Interviewer: How does a small helical protein cover an exposed sheet where greasy side chains lie right beside positively charged lysines? That is the problem at this site on PaaI, a bacterial acyl-coenzyme A thioesterase.

The target sequence is: MDEKIKEAIIKKMESEPFPKKFGIKLIDVQKGYAKVAMTFTEDMGNMFGMVHGGALVALIDEAFEIASNSHGTIAVALNMNITYLATPPKGSRLTAEAKEFNKTKKTAAYDIRVTDGLNNLIATCQALVYRMDKPLPFLHLSP

The starting minibinder, 65 residues long, is: SRHLTLQEMLREGLAIGAEAPNEEVPDSLFHQHDDAMIAYMEGKLSQADAVATIDELARKVRAAR

Modelled complex:
Amino acid sequence: MDEKIKEAIIKKMESEPFPKKFGIKLIDVQKGYAKVAMTFTEDMGNMFGMVHGGALVALIDEAFEIASNSHGTIAVALNMNITYLATPPKGSRLTAEAKEFNKTKKTAAYDIRVTDGLNNLIATCQALVYRMDKPLPFLHLSP
Amino acid sequence: SRHLTLQEMLREGLAIGAEAPNEEVPDSLFHQHDDAMIAYMEGKLSQADAVATIDELARKVRAAR
């Protein structure tokens, strides 16, 4: 992976307000790959006290966004299809891994998996982006 | 002009590629679609003008067949 692209993505995510609302942290980014994590906090419970599907979507979307933009060009989400498989205990560390499994000039497809700290599968997602042949707007930021 | 959602406008770029002769679309046409979509998403281009741009690009691809 180009180190300039990697550093720009890390810096951009660290400044973004949305991931901060969920305490989402970037663990790793490589070409076509991203790993992010958050803690299942009390305020992420649904009406049954289980992890809220919206919190899982936030974590999944962050992994997907970083992986799809890892090539240094703009990618825009076309869809996500999420399957909710289990709920972890409150306080669990939730990790989302996004892996590219197909890429063309104009599209790319991703498999995203959410696990807890015991490697239980919490949710899965298959997602698609539309790819543009335009650099990410924050790549030319200079020190 | 007709009304399209953001997703429908993005997917029109795929249709432009599928209608191109010899499975090649001139890079300038893809770049023009990308530019229009970025301008629309940034609020610098109206939905109607973005759709008109997409329709003109599709017409150019069909005319080149």
């Amino acid at each position: 992976m180009d180190e300039k692209i990697k550093e720009a993505i890390i810096k951009k995510m660290e400044s973004e307000p949305f991931p901060k609302k969920f305490g989402i942290k970037l663990i790793d980014v490589q070409k076509g790959y991203a790993k992010v994590a958050m803690t299942f906090t009390e305020d992420m419970g649904n009406m049954f006290g289980m992890v809220h599907g919206g919190a899982l979507v936030a974590l999944i979307d962050e992994a997907f966004e970083i992986a799809s933009n890892s090539h240094g060009t703009i990618a825009v989400a076309l869809n996500m299809n999420i399957t909710y498989l289990a709920t972890p205990p409150k306080g669990s560390r939730l990790t989302a891994e996004a892996k590219e499994f197909n890429k063309t000039k104009k599209t790319a497809a991703y498999d995203i998996r959410v696990t807890d700290g015991l490697n239980n599968l919490i949710a899965t997602c298959q997602a698609l982006v539309y790819r543009m042949d335009k650099p990410l707007p924050f790549l030319h930021l200079s020190p | 002009s007709r009304h399209l959602t953001l997703q429908e406008m993005l997917r029109e770029g795929l249709a432009i590629g599928a209608e191109a002769p010899n499975e090649e679309v001139p890079d300038s046409l893809f770049h023009q679609h990308d530019d229009a979509m970025i301008a629309y998403m940034e609020g610098k281009l109206s939905q109607a003008d973005a759709v008109a741009t997409i329709d003109e690009l599709a017409r150019k691809v069909r005319a080149a067949r």

Designer: It has to bury nonpolar surface while leaving the charges with partners or water. Initially, binder helix 1 lays Leu10 and Leu14 across a patch including the target's Val76, Leu78 and Tyr130, while helix 2 offers aspartates to the target's Lys105, Lys106 and Lys134. All structures and binding changes here are computed, not measured. Each candidate is compared with its parent, the best design so far.

Interviewer: What happens with Arg11→Lys + Ile38→Tyr?

Designer: The pair is predicted to be tolerated, with no gain, so the parent stays. Lys11 in helix 1 gives up arginine's faint contact with the target's Leu78 and Asn79. Tyr38 in helix 2 keeps the target's Ile74 and Lys134 but loses Met132, apparently at little net cost.

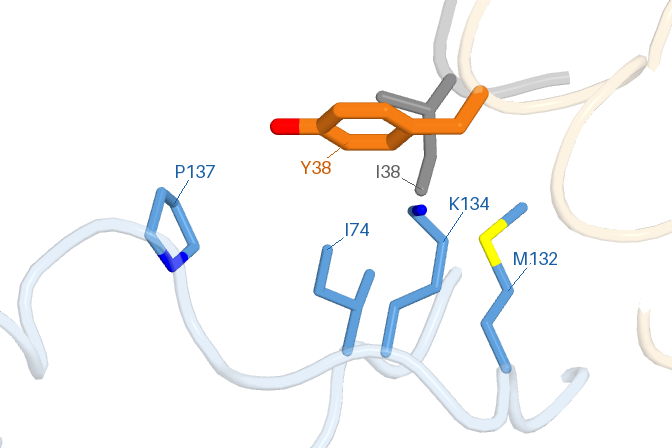
Ile38→Tyr near Ile74, Met132 and Lys134, with the old side chain gray, the new one orange and target residues blue. Throughout, dashed lines are the polar contacts of just the one model drawn; the text counts only contacts that most of the models share.

Interviewer: And Leu14→Ile + Asp34→Asn?

Designer: That comes out behind in the prediction. In the parent, Leu14 rests against the target's Lys106, Thr107 and Tyr130, while Asp34 in helix 2 forms a salt bridge with Lys106 and hydrogen-bonds to the target's Asp133 backbone. The candidate cannot be placed reliably, so altered branching, lost charge or both could be responsible.

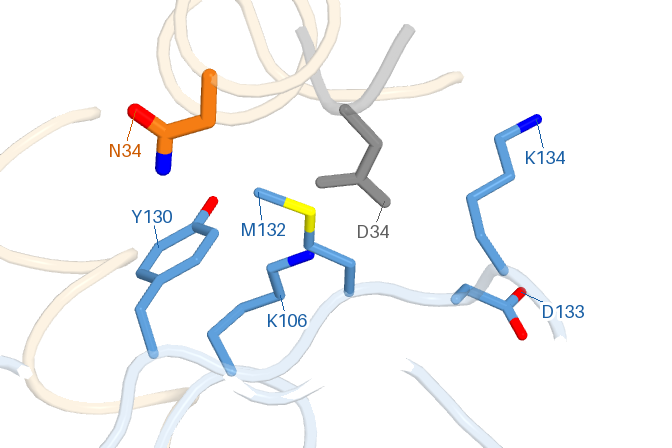
Asp34→Asn overlaid on the parent's pose, near target Lys106, Met132 and Asp133.

Interviewer: What about Leu14→Ser + Asp34→Tyr?

Designer: It is a predicted loss, again without a trustworthy geometry. Serine removes most of leucine's nonpolar surface, and tyrosine puts a bulky neutral ring where a carboxylate meets the target's Lys106. Either could plausibly hurt.

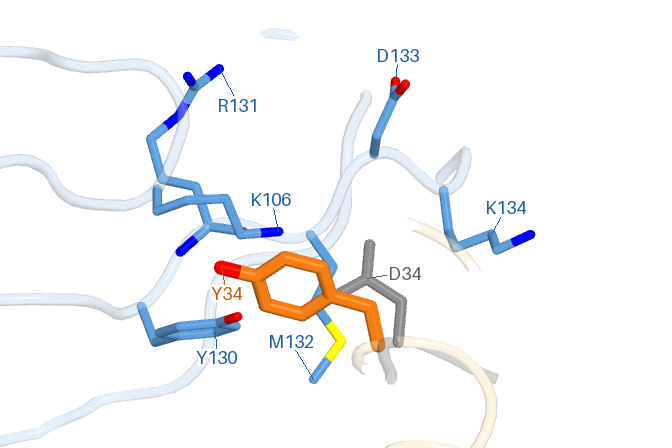
Asp34→Tyr overlaid on the parent's pose, near target Lys106, Tyr130 and Met132.

Interviewer: How does Leu14→Arg do alone?

Designer: It is predicted to be damaging. Its placement is uncertain, but I infer that a positive side chain is a poor replacement for leucine beside the target's Lys106 and the ring of Tyr130.

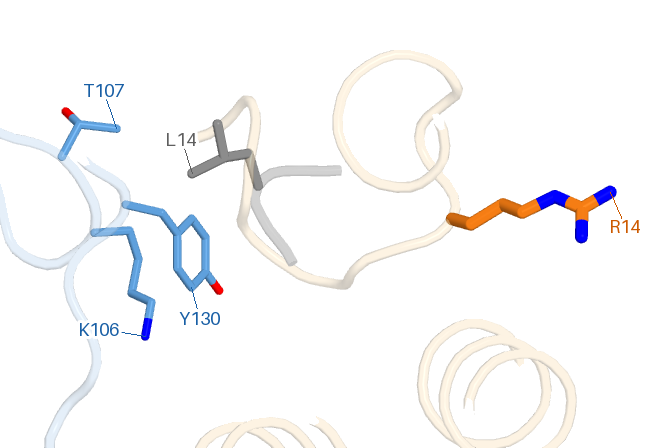
Leu14→Arg overlaid on the parent's pose, near target Lys106, Thr107 and Tyr130.

Interviewer: What does Pro26→Glu + Phe30→Asp do in helix 2?

Designer: It comes out ahead in the prediction and becomes the parent. Where Phe30 leans on the target's Lys105 and Lys106, Asp30 forms salt bridges with them, and Glu26 brushes them where proline has no lasting contact. Meanwhile, binder His31 loses its hydrogen bond to target Asp133, and binder Asp34 its bridge to Lys106. Added negative charge may help, as may replacing proline in a helix, but neither substitution is isolated.

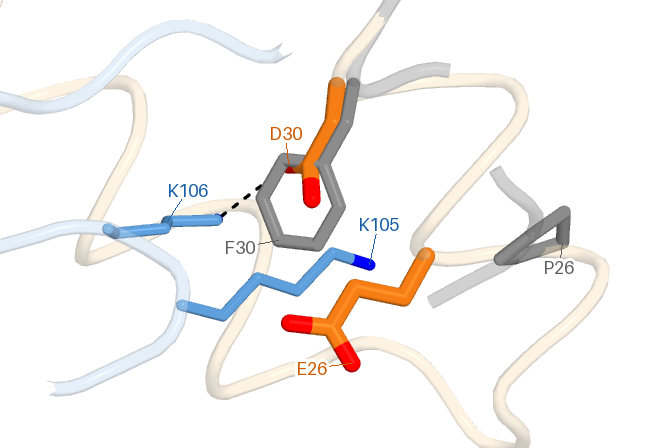
Pro26→Glu + Phe30→Asp beside target Lys105 and Lys106.

Interviewer: And His33→Phe, on the same helix?

Designer: A predicted gain, and it carries forward. Phenylalanine gives up histidine's hydrogen bond to the target's Tyr130 but still lies against it. Binder Asp34 also settles against Tyr130, letting go of target Asp133 and Lys134. A nonpolar ring probably suits this tyrosine better than a polar one.

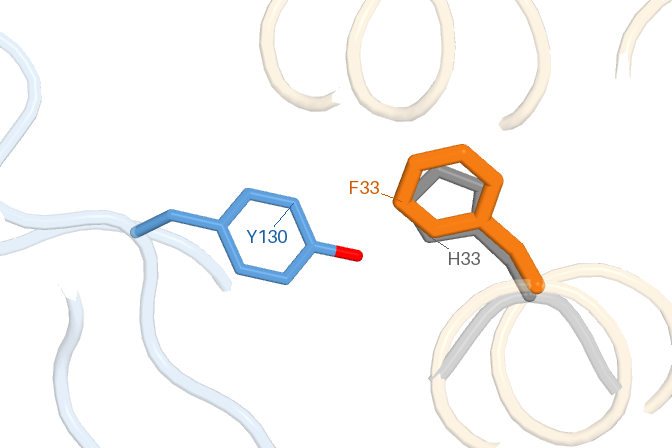
His33→Phe beside target Tyr130.

Interviewer: How about Asp30→His + Asp35→Glu?

Designer: The prediction is about level, so neither is kept. In this parent's model, Asp30 simply rests against the target's Lys106, and histidine does likewise. Glu35, also in helix 2, preserves the salt bridge to target Lys134. Those conserved roles may explain the tie.

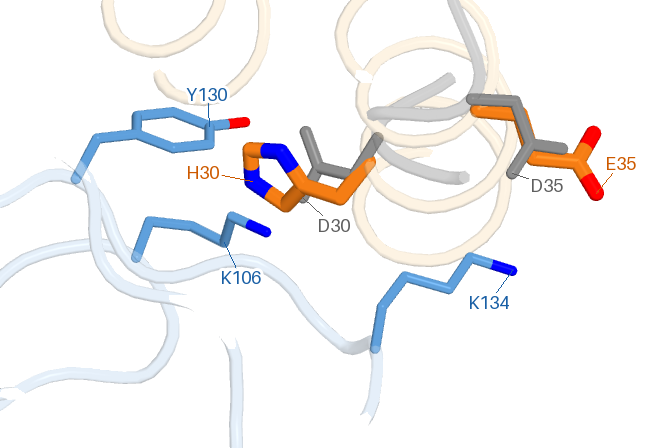
Asp30→His + Asp35→Glu with target Lys106, Tyr130 and Lys134.

Interviewer: What comes of Asp30→Glu?

Designer: It is inferior by the score. The longer acid keeps contact with target Lys106 and even forms a salt bridge with Lys105. However, binder Arg11 loses target Leu78, and binder Gln7 moves its hydrogen bond from the target's Ala77 backbone to that of Leu78. The new bridge may come at the expense of how helix 1 sits.

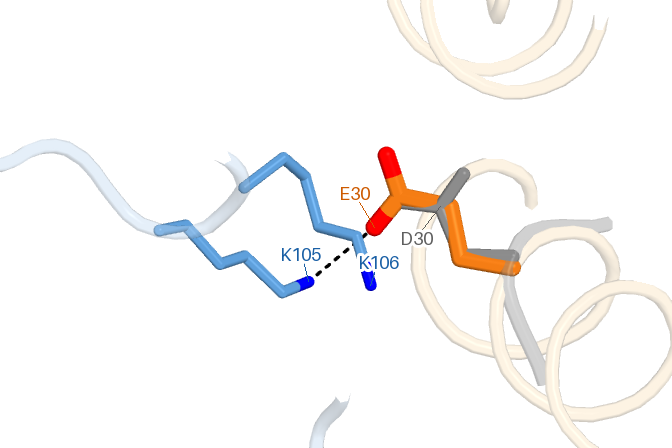
Asp30→Glu beside target Lys105 and Lys106.

Interviewer: And Arg11→His?

Designer: This candidate falls behind in the prediction. The parent's Arg11 lies against target Leu78, which histidine only grazes, and binder Gln7 loses its hydrogen bond to target Ala77. Arginine's long hydrocarbon stem may provide useful reach here.

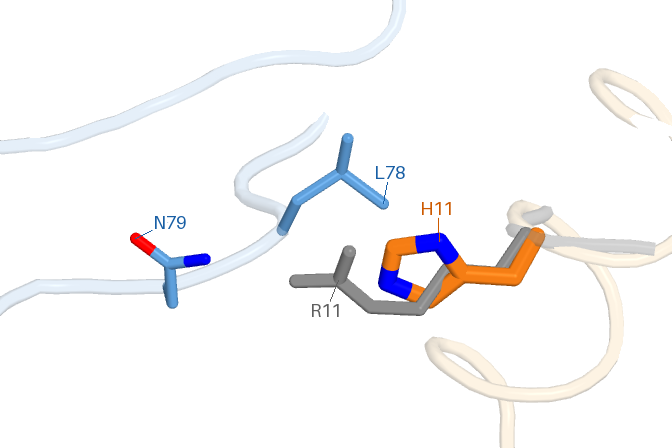
Arg11→His near target Leu78 and Asn79.

Interviewer: What does Phe33→Trp give?

Designer: No real predicted change, so Phe33 stays. Despite its size, tryptophan makes only glancing contact with the target's Tyr130. The contacts don't explain why that costs so little.

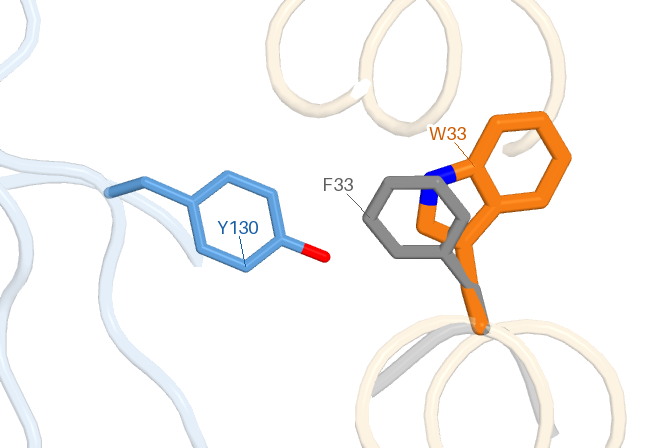
Phe33→Trp beside target Tyr130.

Interviewer: How does Arg11→Phe + Asp30→Leu fare?

Designer: It brings a large predicted loss. Phe11 fails to maintain arginine's contact with target Leu78, and binder Gln7 stops packing there as its hydrogen bond shifts to that residue's backbone. Leu30 still meets target Lys106. Poorer coverage of Leu78 is a plausible cause, though the substitutions cannot be separated.

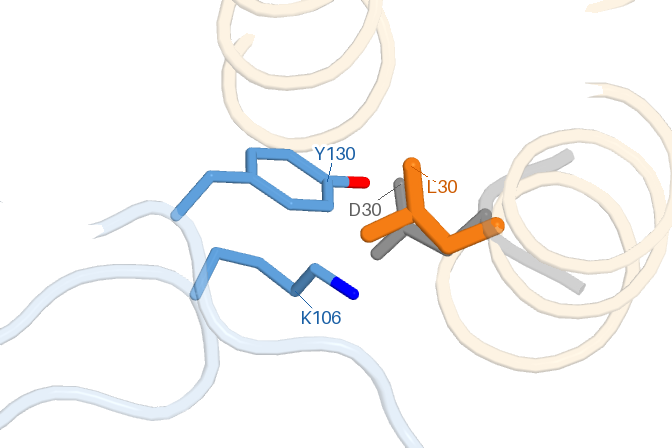
Asp30→Leu near target Lys106 and Tyr130.

Interviewer: What about Asp30→Phe, restoring the starting residue?

Designer: It is superior by the score and becomes the parent. Phe30 keeps contact with the target's Lys106 and adds Tyr130, although binder His31 loses a hydrogen bond to target Lys134. With Glu26 and Phe33 now present, the ring reaches a tyrosine it misses in the starting design. The earlier gain may therefore owe more to Glu26, or the preference at position 30 may depend on its neighbors.

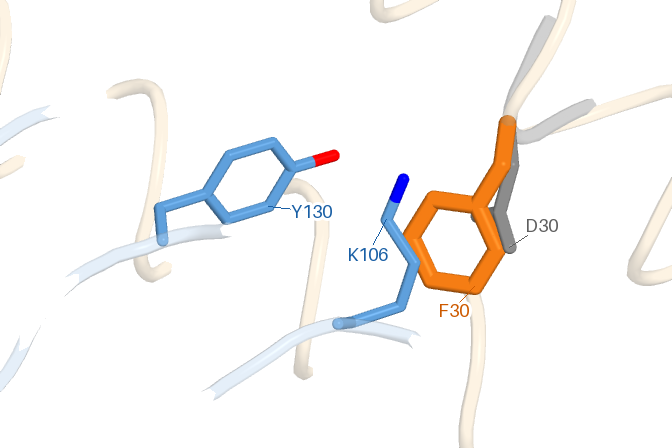
Asp30→Phe near target Lys106 and Tyr130.

Interviewer: And Ala48→Glu, in helix 3?

Designer: That is neutral in the prediction and is not retained. Neither side chain has a lasting contact with the target, so the added charge presumably finds no partner there.

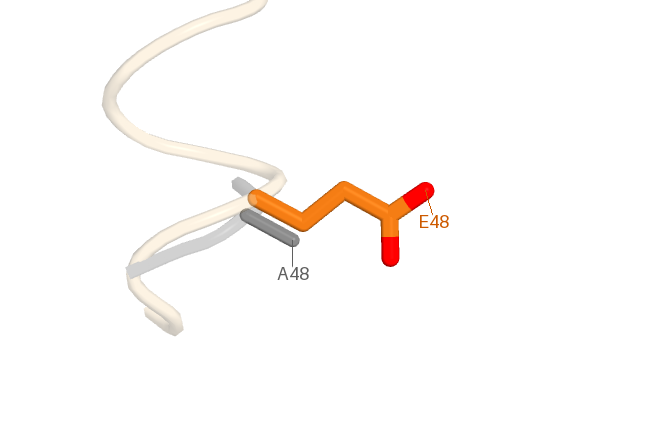
Ala48→Glu, with no target residue close enough to draw.

Interviewer: What does Asp34→Asn do by itself?

Designer: It is predicted to be damaging. Asparagine keeps the hydrogen bond to target Tyr130 and the packing against Tyr130 and Met132, but loses the salt bridge this parent makes to target Lys106. Binder Glu23 also loses its bridge to target Lys105. Because the shape hardly changes, the charge probably matters.

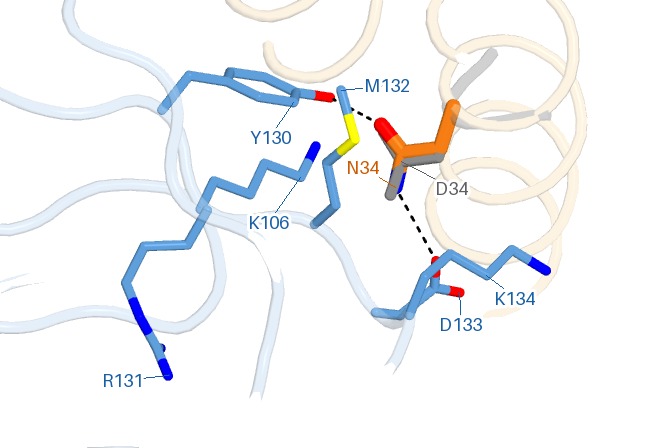
Asp34→Asn among target Lys106, Tyr130 and Met132.

Interviewer: How about Glu23→Tyr + Phe30→Ile?

Designer: The pair comes out far behind in the prediction. Tyr23 in helix 2 forfeits the salt bridge to target Lys105 and finds no steady replacement. Ile30 retains target Lys106 but misses Tyr130. Both losses may contribute, in unknown shares.

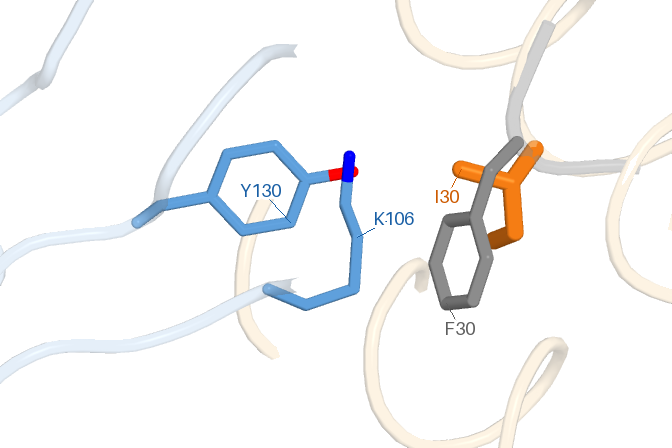
Phe30→Ile near target Lys106 and Tyr130.

Interviewer: And Leu14→Lys?

Designer: That is a predicted loss. Lysine holds on to the target's Thr107 but leaves Lys106 and Tyr130, and the bridge from binder Glu23 to target Lys105 disappears. As with arginine, a cation seems ill suited to nonpolar packing beside a target lysine.

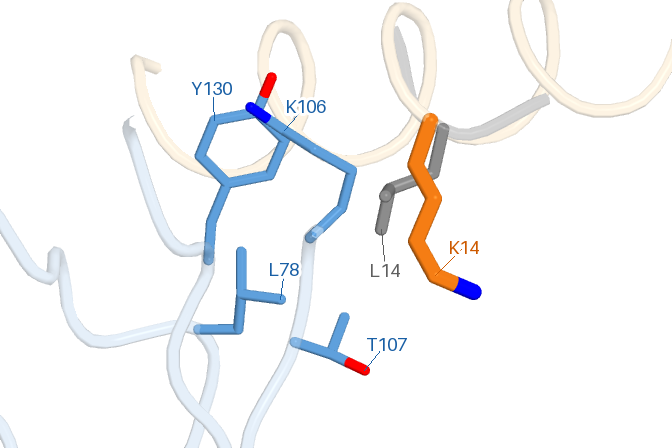
Leu14→Lys with target Leu78, Lys106, Thr107 and Tyr130.

Interviewer: What happens with Leu14→Trp + His31→Glu?

Designer: By the score, it is inferior. Trp14 keeps target Thr107 but trades Lys106 and Tyr130 for the target's Leu78 and Leu128. Glu31 in helix 2 drops histidine's marginal contact with target Lys134. The large ring may not fit leucine's place, though the pair doesn't prove it.

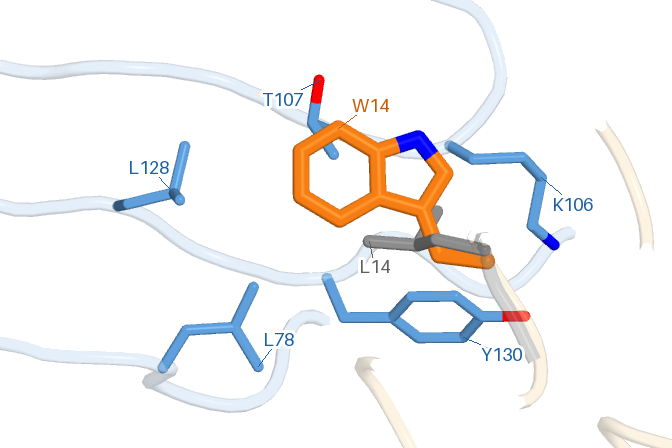
Leu14→Trp among target Leu78, Lys106, Thr107, Leu128 and Tyr130.

Interviewer: And Ser28→Glu + His31→Glu?

Designer: This is predicted to be advantageous, and both carry forward. Neither helix 2 glutamate touches the target consistently, though binder Leu6 now meets target Val76. Direct contacts at the substituted positions don't explain the gain; longer-range attraction to the lysines is one possibility. The result also makes Trp14 the likelier liability in the previous candidate.

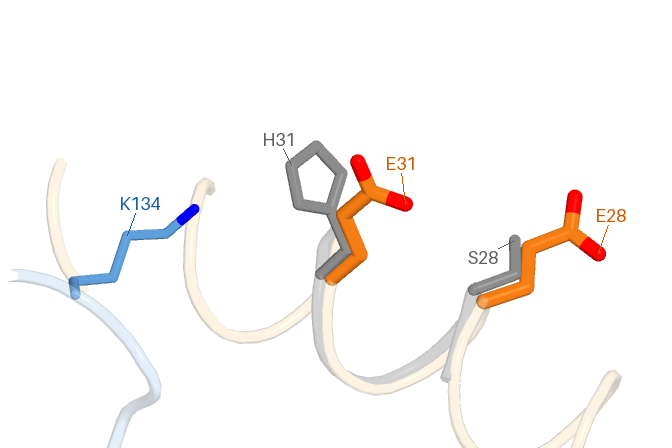
Ser28→Glu + His31→Glu, shown with target Lys134.

Interviewer: What about Leu14→Met + Phe30→Trp?

Designer: It comes out behind in the prediction. Met14 keeps target Tyr130 but exchanges Lys106 and Thr107 for Leu78. Trp30 keeps target Lys106 but swaps Tyr130 for Lys105, and binder Leu6 loses target Val76. Both replacements are hydrophobic, which suggests that shape matters at one or both positions.

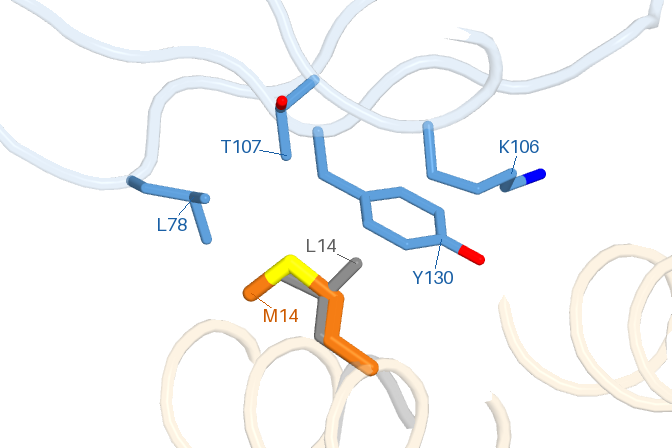
Leu14→Met with target Leu78, Lys106, Thr107 and Tyr130.

Interviewer: Which design is best overall?

Designer: The one carrying Pro26→Glu + Ser28→Glu + His31→Glu + His33→Phe, with Phe30 restored. It comes out far ahead of the start in the prediction, with a confidently modelled interface.

Its sequence is: SRHLTLQEMLREGLAIGAEAPNEEVEDELFEQFDDAMIAYMEGKLSQADAVATIDELARKVRAAR

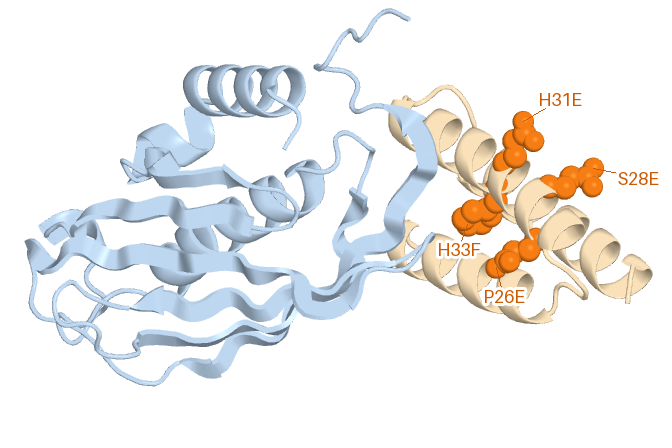
The final complex, with the target pale blue, the binder pale orange and side chains that differ from the start as orange spheres.

Interviewer: So what does this target want from a binder?

Designer: The predictions favor nonpolar packing around the target's Tyr130, supplied by binder Leu10, Leu14, Phe30 and Phe33. Every candidate replacing Leu14 falls behind, while position 33 also accepts tryptophan. Binder Gln7 and Arg11 cover target Leu78, with Gln7 bonding to the Ala77 backbone. Binder Leu6, Ile38 and Met41 extend the patch over the target's Ile74, Val76 and Met132, though their individual importance is untested.

Around that patch, the predictions favor acids. Binder Asp27, Asp34 and Asp35 pair with target Lys105, Lys106 and Lys134 respectively, and additional helix 2 glutamates appear in advantageous pairs. The predictions argue against a cation at binder position 14, histidine at 11, neutralizing Asp34, and accepting a new salt bridge at the cost of existing packing.